Our target is an N-acetyltransferase from Pelagicoccus.

Target sequence: MNNSPVPVLHDAAACKFYTDDGAYLLYSRESDILRIEHVFVPDHLRGQSLAAHLVKQAVAYSDSIGTKVRPICSYAKAFLERSPELHKSIVAPSPPGTPQSDFAGQT

Starting antibody, heavy-chain and light-chain variable domains, each numbered sequentially from its own first residue: VH: QVQLVESGGGVVQPGRSLRLSCAASGFTFSSYHMHWVRQTTGKGLEWVAIIFIKSSVKYYADSVKGRLTISRDNSKNTLYLQMNSLRVEDTALYYCARARTKRRSGGEAFDIWGQGTMVTVSS VL: DIQMTQSPSTLSASVGDRVTITCRASQSVYKLLAWYQQKPGKAPNLLIYKASTLQSGVPSRFSGSGSGTEFTLTISSLQPDDFATYYCQQGDGYSTFGQGTRVEIK

This is the structural model for those sequences.
């Protein structure tokens, strides 16, 4: 049995990194920020570092196009917090004056 | 015109087997992930299974794992559902459905549906 | 496995009413949410995908919104042709459907 890493493919038009086995990462662009929005890995592929591999591919892509990564999904946030070698590629805390209250309290 | 036509439904006893077919026409069948979805009056729509364009990649709802097997033959533009060890609760109208986009992963809606084939499991 | 809960289960409305149906996911599905209309004896018909994108050929009185766990389908002015059952469907990984909402004309 070959245990080589599953190839990660990139559909830039759909803002998606994916594998032939149904794992994927969805991102969005906001100016010079690449937002990692969602990661999915099929149950039988868990424990094989596939989610980490998807996040690393998204970070590498962000570097190649001159953007910084903002991890939105909880997996990406936790993974990148544990990955100091990637911290240069992650968005620094929001600059002073960035609005936090754009949706304040409305239902 | 894009079309999906299911066949192979019928009345069978519990514990028996049945094979459903779905004939596709009007589009490049091999470029789409394909699904089975079933429907009852009591439970509405229930997703059953997906088969990817890479035909070895398949996923199933928990309720059918180990009993139902999805497959495809791209040379015949046909999707299949092999149903074994059938139970009364498998009684439903079975639809085949096409994923909306030519994507290799989930997150898709179903833009083309067949009219369904009825499976009745009763003594 | 992600549970999808629609409300209400049945809705009575008059022609011209604004109708809103809600769908809640047991965990975030981002924007991977679709809405279907189904009339008796017919297959489901795709209305909206990616939470808010209208399928080609669907009247503009239909709209969708939401992200994460909360989603809505709105019919801005109900028409006689809109009497049907509506389903939400999440497509994040494995797919699941809501239990359906039947819209009946009052």
């Amino acid at each position: 049995m070959n245990n080589s890493p599953v190839p990660v493919l990139h559909d830039a038009a759909a803002c998606k990194f994916y594998t032939d086995d149904g794992a994927y990462l969805l991102y969005s662009r906001e100016s010079d920020i690449l937002r990692i929005e969602h990661v999915f890995v099929p149950d039988h592929l868990r424990g094989q570092s596939l989610a980490a591999h998807l996040v690393k591919q998204a970070v590498a892509y962000s570097d190649s196009i001159g953007t910084k990564v903002r991890p939105i999904c909880s997996y990406a946030k936790a993974f990148l917090e544990r990955s100091p070698e990637l911290h240069k590629s992650i968005v620094a805390p929001s600059p002073p004056g960035t609005p936090q209250s754009d949706f304040a309290g409305q239902t | 015109q894009v079309q999906l036509v299911e066949s192979g439904g019928g009345v069978v006893q519990p514990g028996r087997s049945l094979r459903l077919s779905c004939a596709a026409s009007g589009f490049t069948f091999s470029s789409y992930h394909m699904h089975w979805v079933r429907q009852t009056t009591g439970k509405g729509l229930e997703w059953v299974a997906i088969i990817f364009i890479k035909s070895s990649v398949k996923y199933y709802a928990d309720s059918v794992k180990g009993r139902l097997t999805i497959s495809r033959d791209n040379s015949k533009n046909t999707l299949y559902l092999q149903m074994n060890s059938l139970r009364v609760e498998d009684t439903a109208l079975y639809y085949c459905a096409r994923a909306r986009t030519k994507r290799r992963s989930g997150g898709e809606a179903f833009d083309i549906w067949g009219q369904g084939t009825m499976v009745t499991v009763s003594s | 496995d992600i549970q999808m809960t629609q409300s209400p289960s049945t809705l009575s409305a008059s022609v011209g009413d604004r109708v809103t149906i809600t769908c809640r996911a047991s965990q975030s599905v981002y924007k991977l949410l679709a809405w279907y209309q189904q009339k008796p004896g017919k297959a489901p018909n795709l209305l909206i995908y990616k939470a808010s994108t209208l399928q080609s050929g669907v009247p503009s009185r239909f709209s969708g919104s939401g992200s994460g766990t909360e989603f809505t389908l709105t019919i801005s002015s109900l028409q006689p042709d809109d009497f049907a059952t509506y389903y939400c469907q999440q497509g994040d990984g494995y797919s699941t459907f809501g239990q359906g909402t039947r819209v009946e004309i009052k």

Nobody has measured an affinity for anything shown here; the structures and the binding outcomes alike are computed predictions.

## Variant 1: heavy-chain positions 103 and 107

Two replacements arrive together in CDR-H3: heavy-chain arginine 103 to alanine and glycine 107 to glutamate. This variant is predicted to be a stronger binder than the starting design, so it becomes the current lead. Arg103 makes no lasting contact with the target, and neither does Ala103. Gly107 only grazes the target's Tyr24, whereas Glu107 grazes Lys16. An acid near a lysine is a plausible help, but the contact is slight, and with two replacements at once we can't say which one earns the gain.

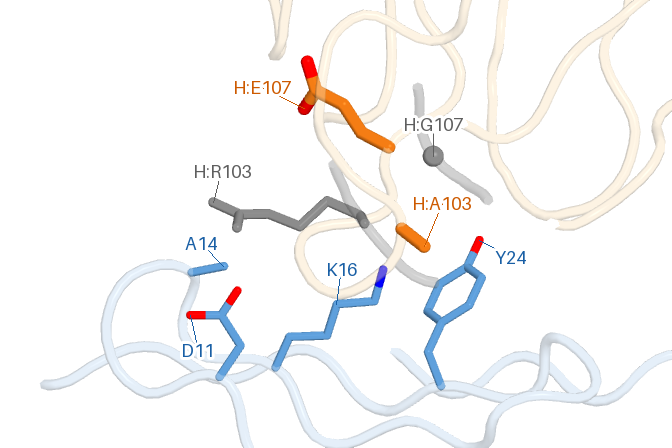
Heavy-chain arginine 103 to alanine and glycine 107 to glutamate, with the old side chains in gray, the new ones in orange, and the target's Asp11, Ala14, Lys16 and Tyr24 in blue. Throughout, dashed lines are the polar contacts of just the one model drawn; the text follows the consensus of the predictions, so the two can differ.

## Variant 2: heavy-chain position 107

Now heavy-chain glutamate 107 to serine. Predicted binding to the target, given this replacement, stays level, and the current lead keeps its glutamate. Glu107 has only that light touch on Lys16, and Ser107 has no stable contact at all. My inference is that so marginal a contact contributes little here, so the acid may not be what lifted the previous variant.

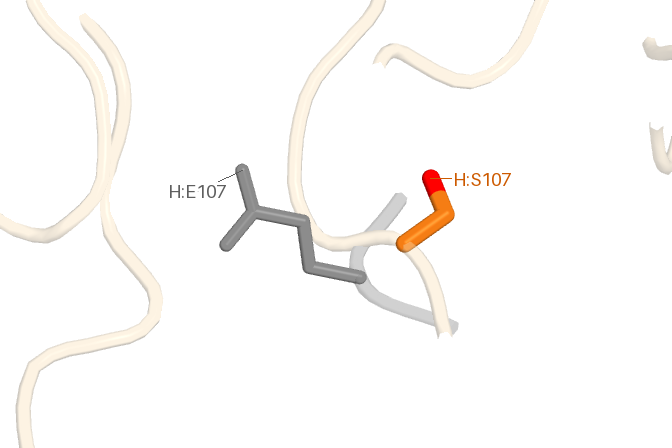
Heavy-chain glutamate 107 to serine, with no target residue close enough to be drawn.

## Variant 3: heavy-chain position 52

We move to CDR-H2, and heavy-chain phenylalanine 52 to glutamate. Bearing this replacement, the binder is predicted to bind the target far less strongly, and the current lead stands. Phe52 sits against the target's Asp21 and Gly22. With Glu52, the model no longer settles on a reliable placement, so there are no new contacts to read. A likely reason is that a greasy ring gives way to a negative charge beside an aspartate.

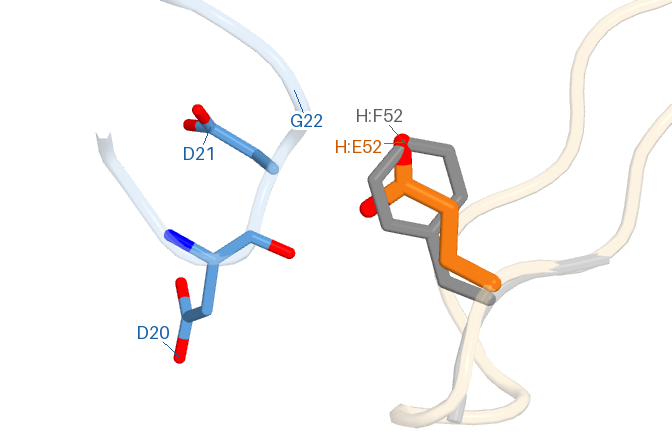
Heavy-chain phenylalanine 52 to glutamate, laid onto the earlier design's pose, near the target's Asp20, Asp21 and Gly22.

## Variant 4: light-chain position 30

Over to CDR-L1, with light-chain tyrosine 30 to threonine. This variant is predicted to be a far weaker binder than the current lead, which is retained. Tyr30 lies across the target's Leu26, Glu37 and His38. Once it is threonine, the predicted complex loses its definition. Threonine is much smaller and has no ring, so it probably can't cover that three-residue patch.

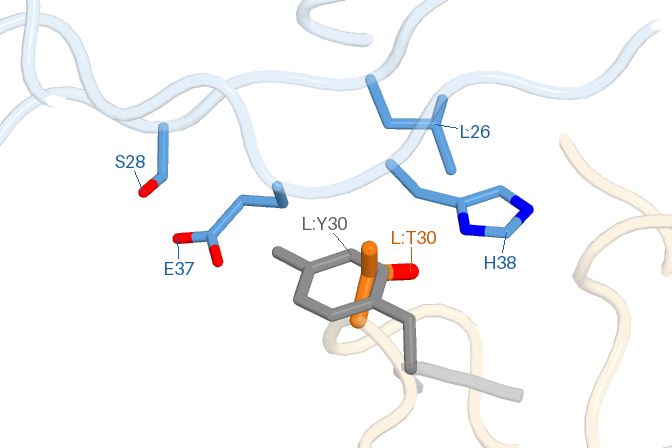
Light-chain tyrosine 30 to threonine, near the target's Leu26, Ser28, Glu37 and His38.

## Variant 5: heavy-chain position 104

Back in CDR-H3, heavy-chain arginine 104 to leucine. Predicted binding, given this replacement, is about the same, and arginine stays in the current lead. In this model Arg104 packs against the target's Tyr18, and Leu104 packs against both Tyr18 and Asp20. Either side chain has enough bulk to cover Tyr18, which may be why the exchange costs so little.

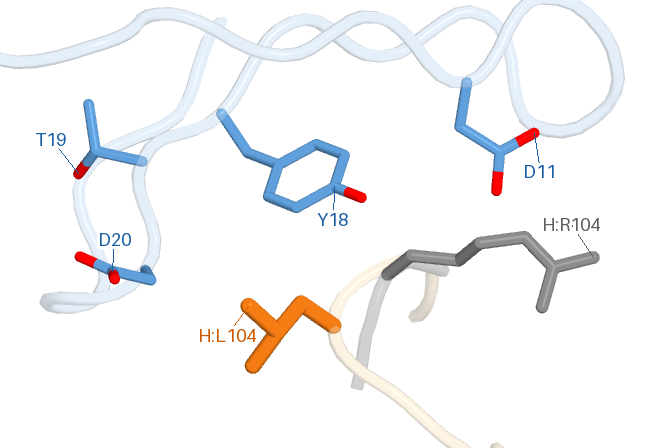
Heavy-chain arginine 104 to leucine, near the target's Asp11, Tyr18, Thr19 and Asp20.

## Variant 6: heavy-chain position 106

Still in CDR-H3, heavy-chain glycine 106 to tryptophan. Bearing this replacement, the binder is predicted to bind the target more strongly, and Trp106 goes forward in the new current lead. Gly106 offers a hydrogen bond from its backbone to the target's Lys16. In the new model that bond is absent, and Trp106 lies against Phe40 instead. Nearby, Glu107 now packs on Lys16 and forms a salt bridge with it, while Arg104 leaves Tyr18 to pair with Asp11. The simplest inference is that a large aromatic surface has found an aromatic partner where glycine had no side chain to offer.

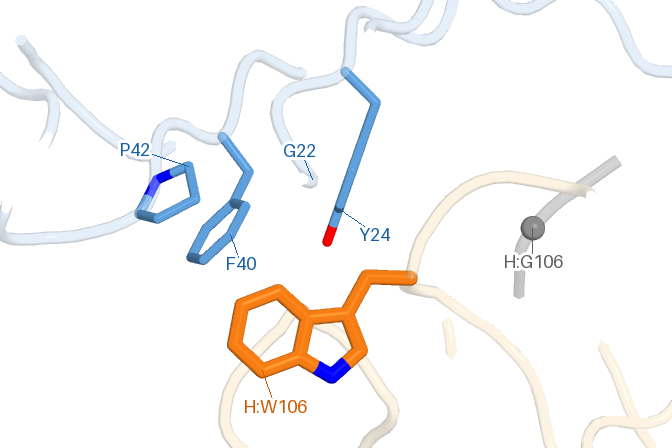
Heavy-chain glycine 106 to tryptophan, with the old binder laid onto the new pose, near the target's Gly22, Tyr24, Phe40 and Pro42.

## Variant 7: heavy-chain position 33

In CDR-H1, heavy-chain histidine 33 to glutamine. This variant is predicted to be a stronger binder than the current lead, and takes its place. Yet neither His33 nor Gln33 has a lasting contact with the target. The differences lie elsewhere: Arg104 returns to Tyr18 and swaps its salt bridge from Asp11 to Asp20, Glu107 gives up its packing on Lys16 and Tyr24, and heavy-chain Asp62 comes close to the target's Asp43, a pairing of like charges. These shifts are mixed, and they don't really explain the gain.

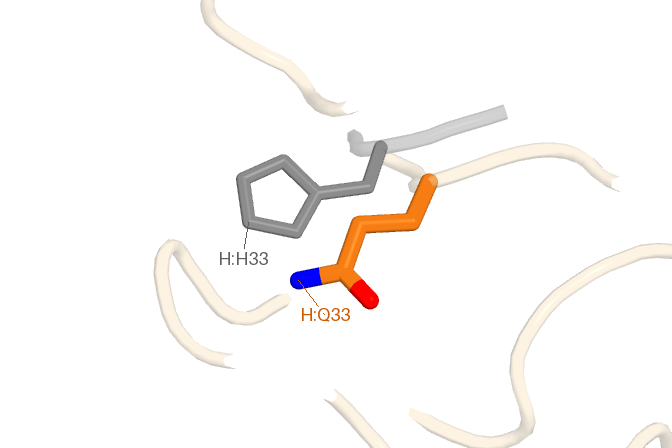
Heavy-chain histidine 33 to glutamine, with no target residue close enough to be drawn.

## Variant 8: heavy-chain position 59

In CDR-H2 again, heavy-chain tyrosine 59 to asparagine. Predicted binding, given this replacement, drops sharply, and the current lead is unchanged. The side chain of Tyr59 hydrogen-bonds to the backbone of the target's Asp21, and its ring packs on Asp21, Pro42 and His44. With Asn59 the model finds no dependable arrangement. Asparagine is polar, but it is small and lacks the ring, so the lost packing is a reasonable suspect.

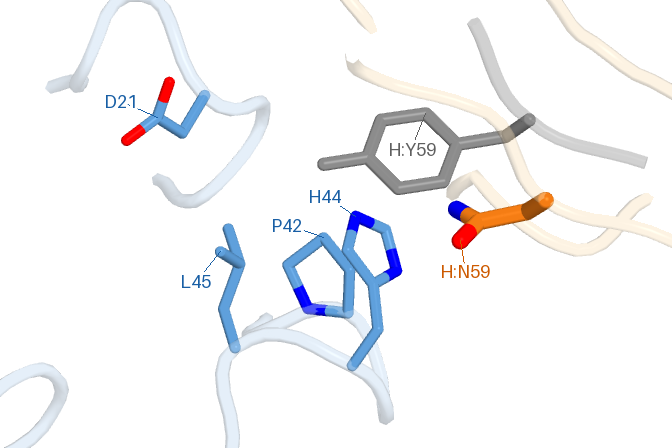
Heavy-chain tyrosine 59 to asparagine, near the target's Asp21, Pro42, His44 and Leu45.

## Variant 9: heavy-chain position 52

Here is a gentler change at a familiar site: heavy-chain phenylalanine 52 to tyrosine. Bearing it, the binder is predicted to bind the target far less strongly, and Phe52 stays. Tyr52 still packs on the target's Gly22, just as Phe52 does. Farther off, Ser105 loses its packing on Tyr18, and Trp106 loses its backbone hydrogen bond to Lys16. The added hydroxyl makes the ring more polar, which may suit this spot poorly; keeping the aromatic ring is evidently not enough.

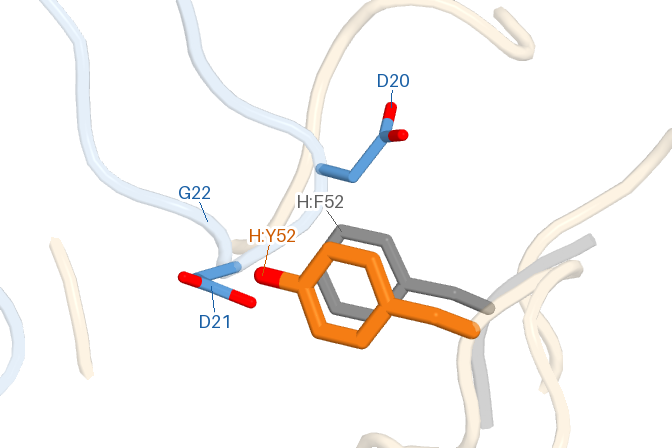
Heavy-chain phenylalanine 52 to tyrosine, near the target's Asp20, Asp21 and Gly22.

## Variant 10: light-chain positions 30 and 94

A pair in the light-chain: tyrosine 30 to asparagine in CDR-L1, and tyrosine 94 to aspartate in CDR-L3. This variant is predicted to be a far weaker binder than the current lead, which carries on with both tyrosines. Asn30 keeps the target's His38 but loses Leu26 and Glu37. Tyr94 packs on Phe40, Pro42 and Asp43 and hydrogen-bonds to the backbone of Asp43; Asp94 holds none of this. Lost aromatic surface is the likely common thread, though the two costs can't be separated.

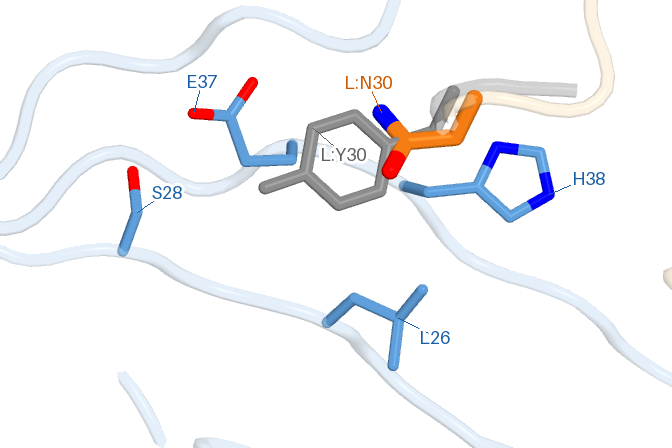
Light-chain tyrosine 30 to asparagine, near the target's Leu26, Ser28, Glu37 and His38.

## Variant 11: light-chain position 32

In CDR-L1, light-chain leucine 32 to phenylalanine. Predicted binding, given this replacement, falls a long way, and Leu32 remains in the current lead. Leu32 packs on the target's Tyr24 and Leu26; Phe32 keeps only Leu26. Around it, Ser105 loses a hydrogen bond to Lys16 and Tyr30 loses its packing on His38, although Trp106 gains a hydrogen bond to the backbone of Gly22. Perhaps the bulkier ring is simply too large for this place.

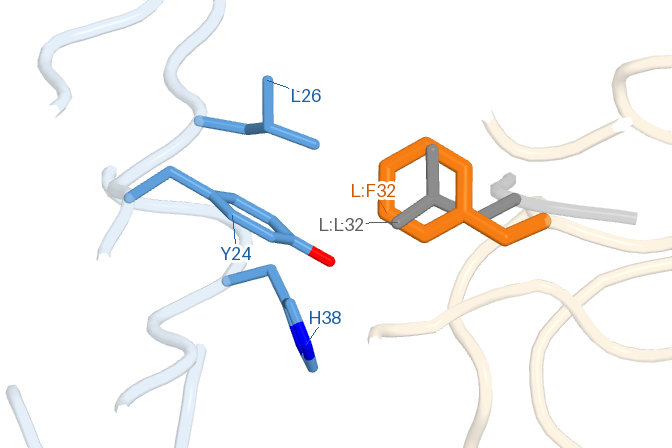
Light-chain leucine 32 to phenylalanine, near the target's Tyr24, Leu26 and His38.

## Variant 12: light-chain position 93

In CDR-L3, light-chain glycine 93 to proline. Bearing this replacement, the binder is predicted to bind the target far less strongly, and the glycine is kept. The backbone of Gly93 hydrogen-bonds to the target's Tyr24. Pro93 loses that bond, though it packs on Tyr24 and Phe40. Proline stiffens the backbone and limits its hydrogen bonding, so the extra packing probably doesn't repay the loss.

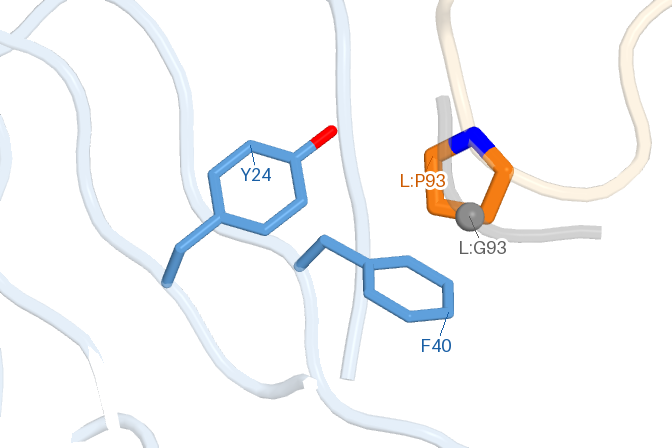
Light-chain glycine 93 to proline, near the target's Tyr24 and Phe40.

## Variant 13: light-chain position 29

In CDR-L1, light-chain valine 29 to leucine. This variant is predicted to be no different in binding from the current lead, which keeps its valine. Val29 just reaches the target's His38, and so does Leu29. Two greasy side chains of similar size at the edge of the contact are, plausibly, interchangeable.

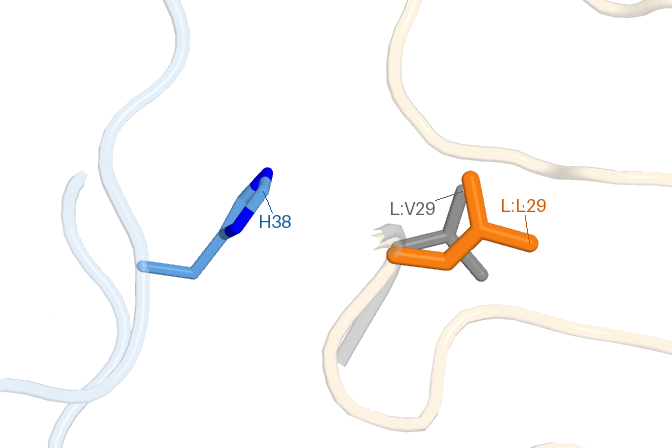
Light-chain valine 29 to leucine, near the target's His38.

## Variant 14: heavy-chain position 52 and light-chain position 32

One replacement in each chain: heavy-chain phenylalanine 52 to methionine, and light-chain leucine 32 to tyrosine. Predicted binding, given the pair, drops severely, and neither goes forward. Met52 still packs on the target's Gly22, and Tyr32 still packs on Tyr24 and Leu26. The contacts therefore don't explain the fall, and we can't divide the blame.

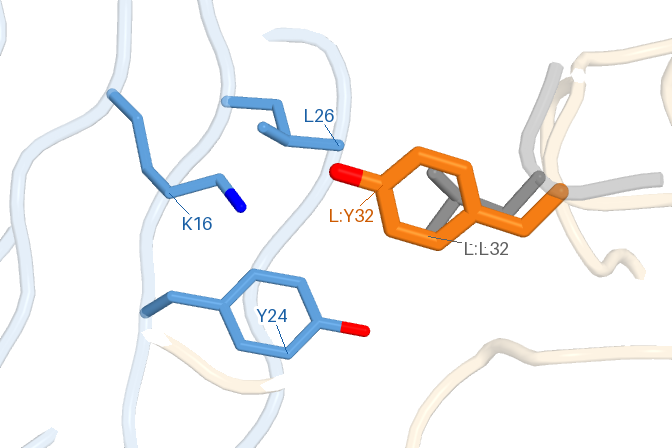
Light-chain leucine 32 to tyrosine, near the target's Lys16, Tyr24 and Leu26.

## Variant 15: heavy-chain position 52 and light-chain position 30

Methionine appears at heavy-chain 52 again, this time with light-chain tyrosine 30 to phenylalanine. Bearing both replacements, the binder is predicted to bind the target less strongly, and the current lead holds. Met52 keeps Gly22, and Phe30 keeps Leu26, Glu37 and His38. Once more the listed contacts survive and leave the loss unexplained, with the two replacements untested apart.

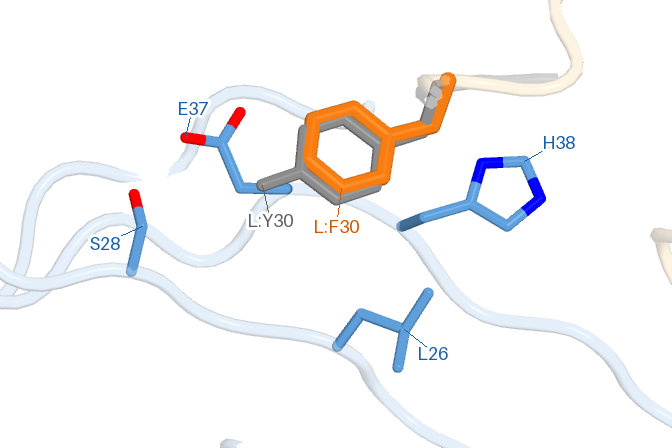
Light-chain tyrosine 30 to phenylalanine, near the target's Leu26, Ser28, Glu37 and His38.

## Variant 16: heavy-chain position 59

Finally, heavy-chain tyrosine 59 to valine. This variant is predicted to be a weaker binder than the current lead, so Tyr59 stays. Val59 barely reaches the target's His44; the hydrogen bond to the backbone of Asp21 and the packing on Asp21 and Pro42 are gone. Valine is too small, it seems, to replace the tyrosine, and it has no polar group for the hydrogen bond.

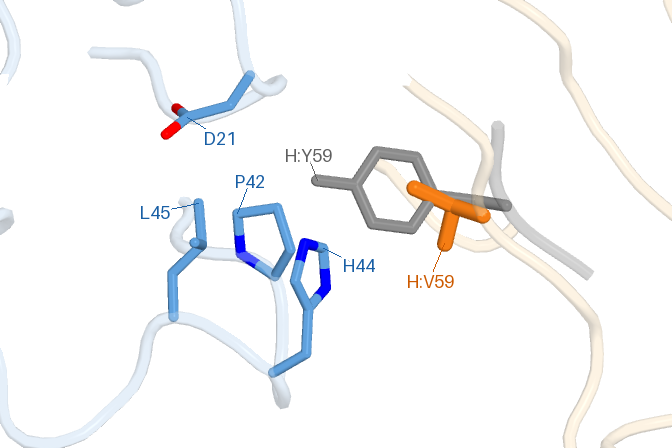
Heavy-chain tyrosine 59 to valine, near the target's Asp21, Pro42, His44 and Leu45.

## What this target wants from a binder

The overall best is the lead set by variant 7, carrying heavy-chain Gln33, Ala103, Trp106 and Glu107. It is predicted to bind far more strongly than the starting design.

Final design: VH: QVQLVESGGGVVQPGRSLRLSCAASGFTFSSYQMHWVRQTTGKGLEWVAIIFIKSSVKYYADSVKGRLTISRDNSKNTLYLQMNSLRVEDTALYYCARARTKARSWEEAFDIWGQGTMVTVSS VL: DIQMTQSPSTLSASVGDRVTITCRASQSVYKLLAWYQQKPGKAPNLLIYKASTLQSGVPSRFSGSGSGTEFTLTISSLQPDDFATYYCQQGDGYSTFGQGTRVEIK

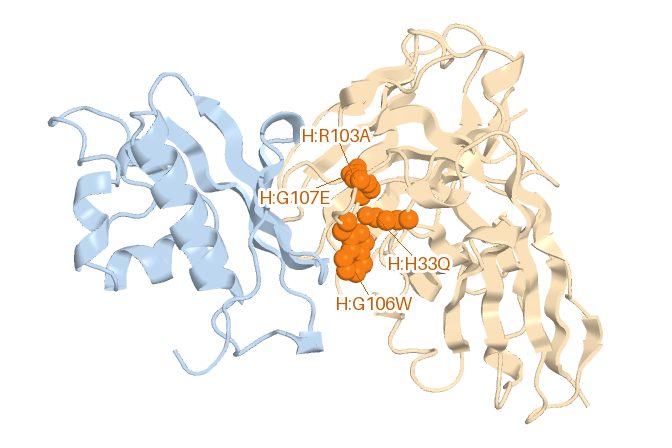
The whole final complex, with the target in pale blue, the binder in pale orange, and the side chains that differ from the start as orange spheres.

The predictions favor aromatic side chains at several positions. Keep heavy-chain Phe52 against Gly22: glutamate and even tyrosine cost a great deal, and methionine appears only in weakened pairs. Keep heavy-chain Tyr59, which combines packing on Pro42 and His44 with a hydrogen bond to Asp21. Heavy-chain Trp106 adds useful surface near Phe40.

On the light-chain, keep Tyr30 over Leu26, Glu37 and His38; threonine is the clearest warning there. Leu32 suits Tyr24 and Leu26, and phenylalanine doesn't replace it well. Gly93 should keep its backbone free to bond with Tyr24, so avoid proline. Tyr94 looks valuable beside Phe40 and Asp43, but it is tested only in company.

There is more freedom at heavy-chain 104 and 107 and light-chain 29, at least for the replacements tried. And heavy-chain Gln33 reminds us that a predicted gain can come without a contact to explain it.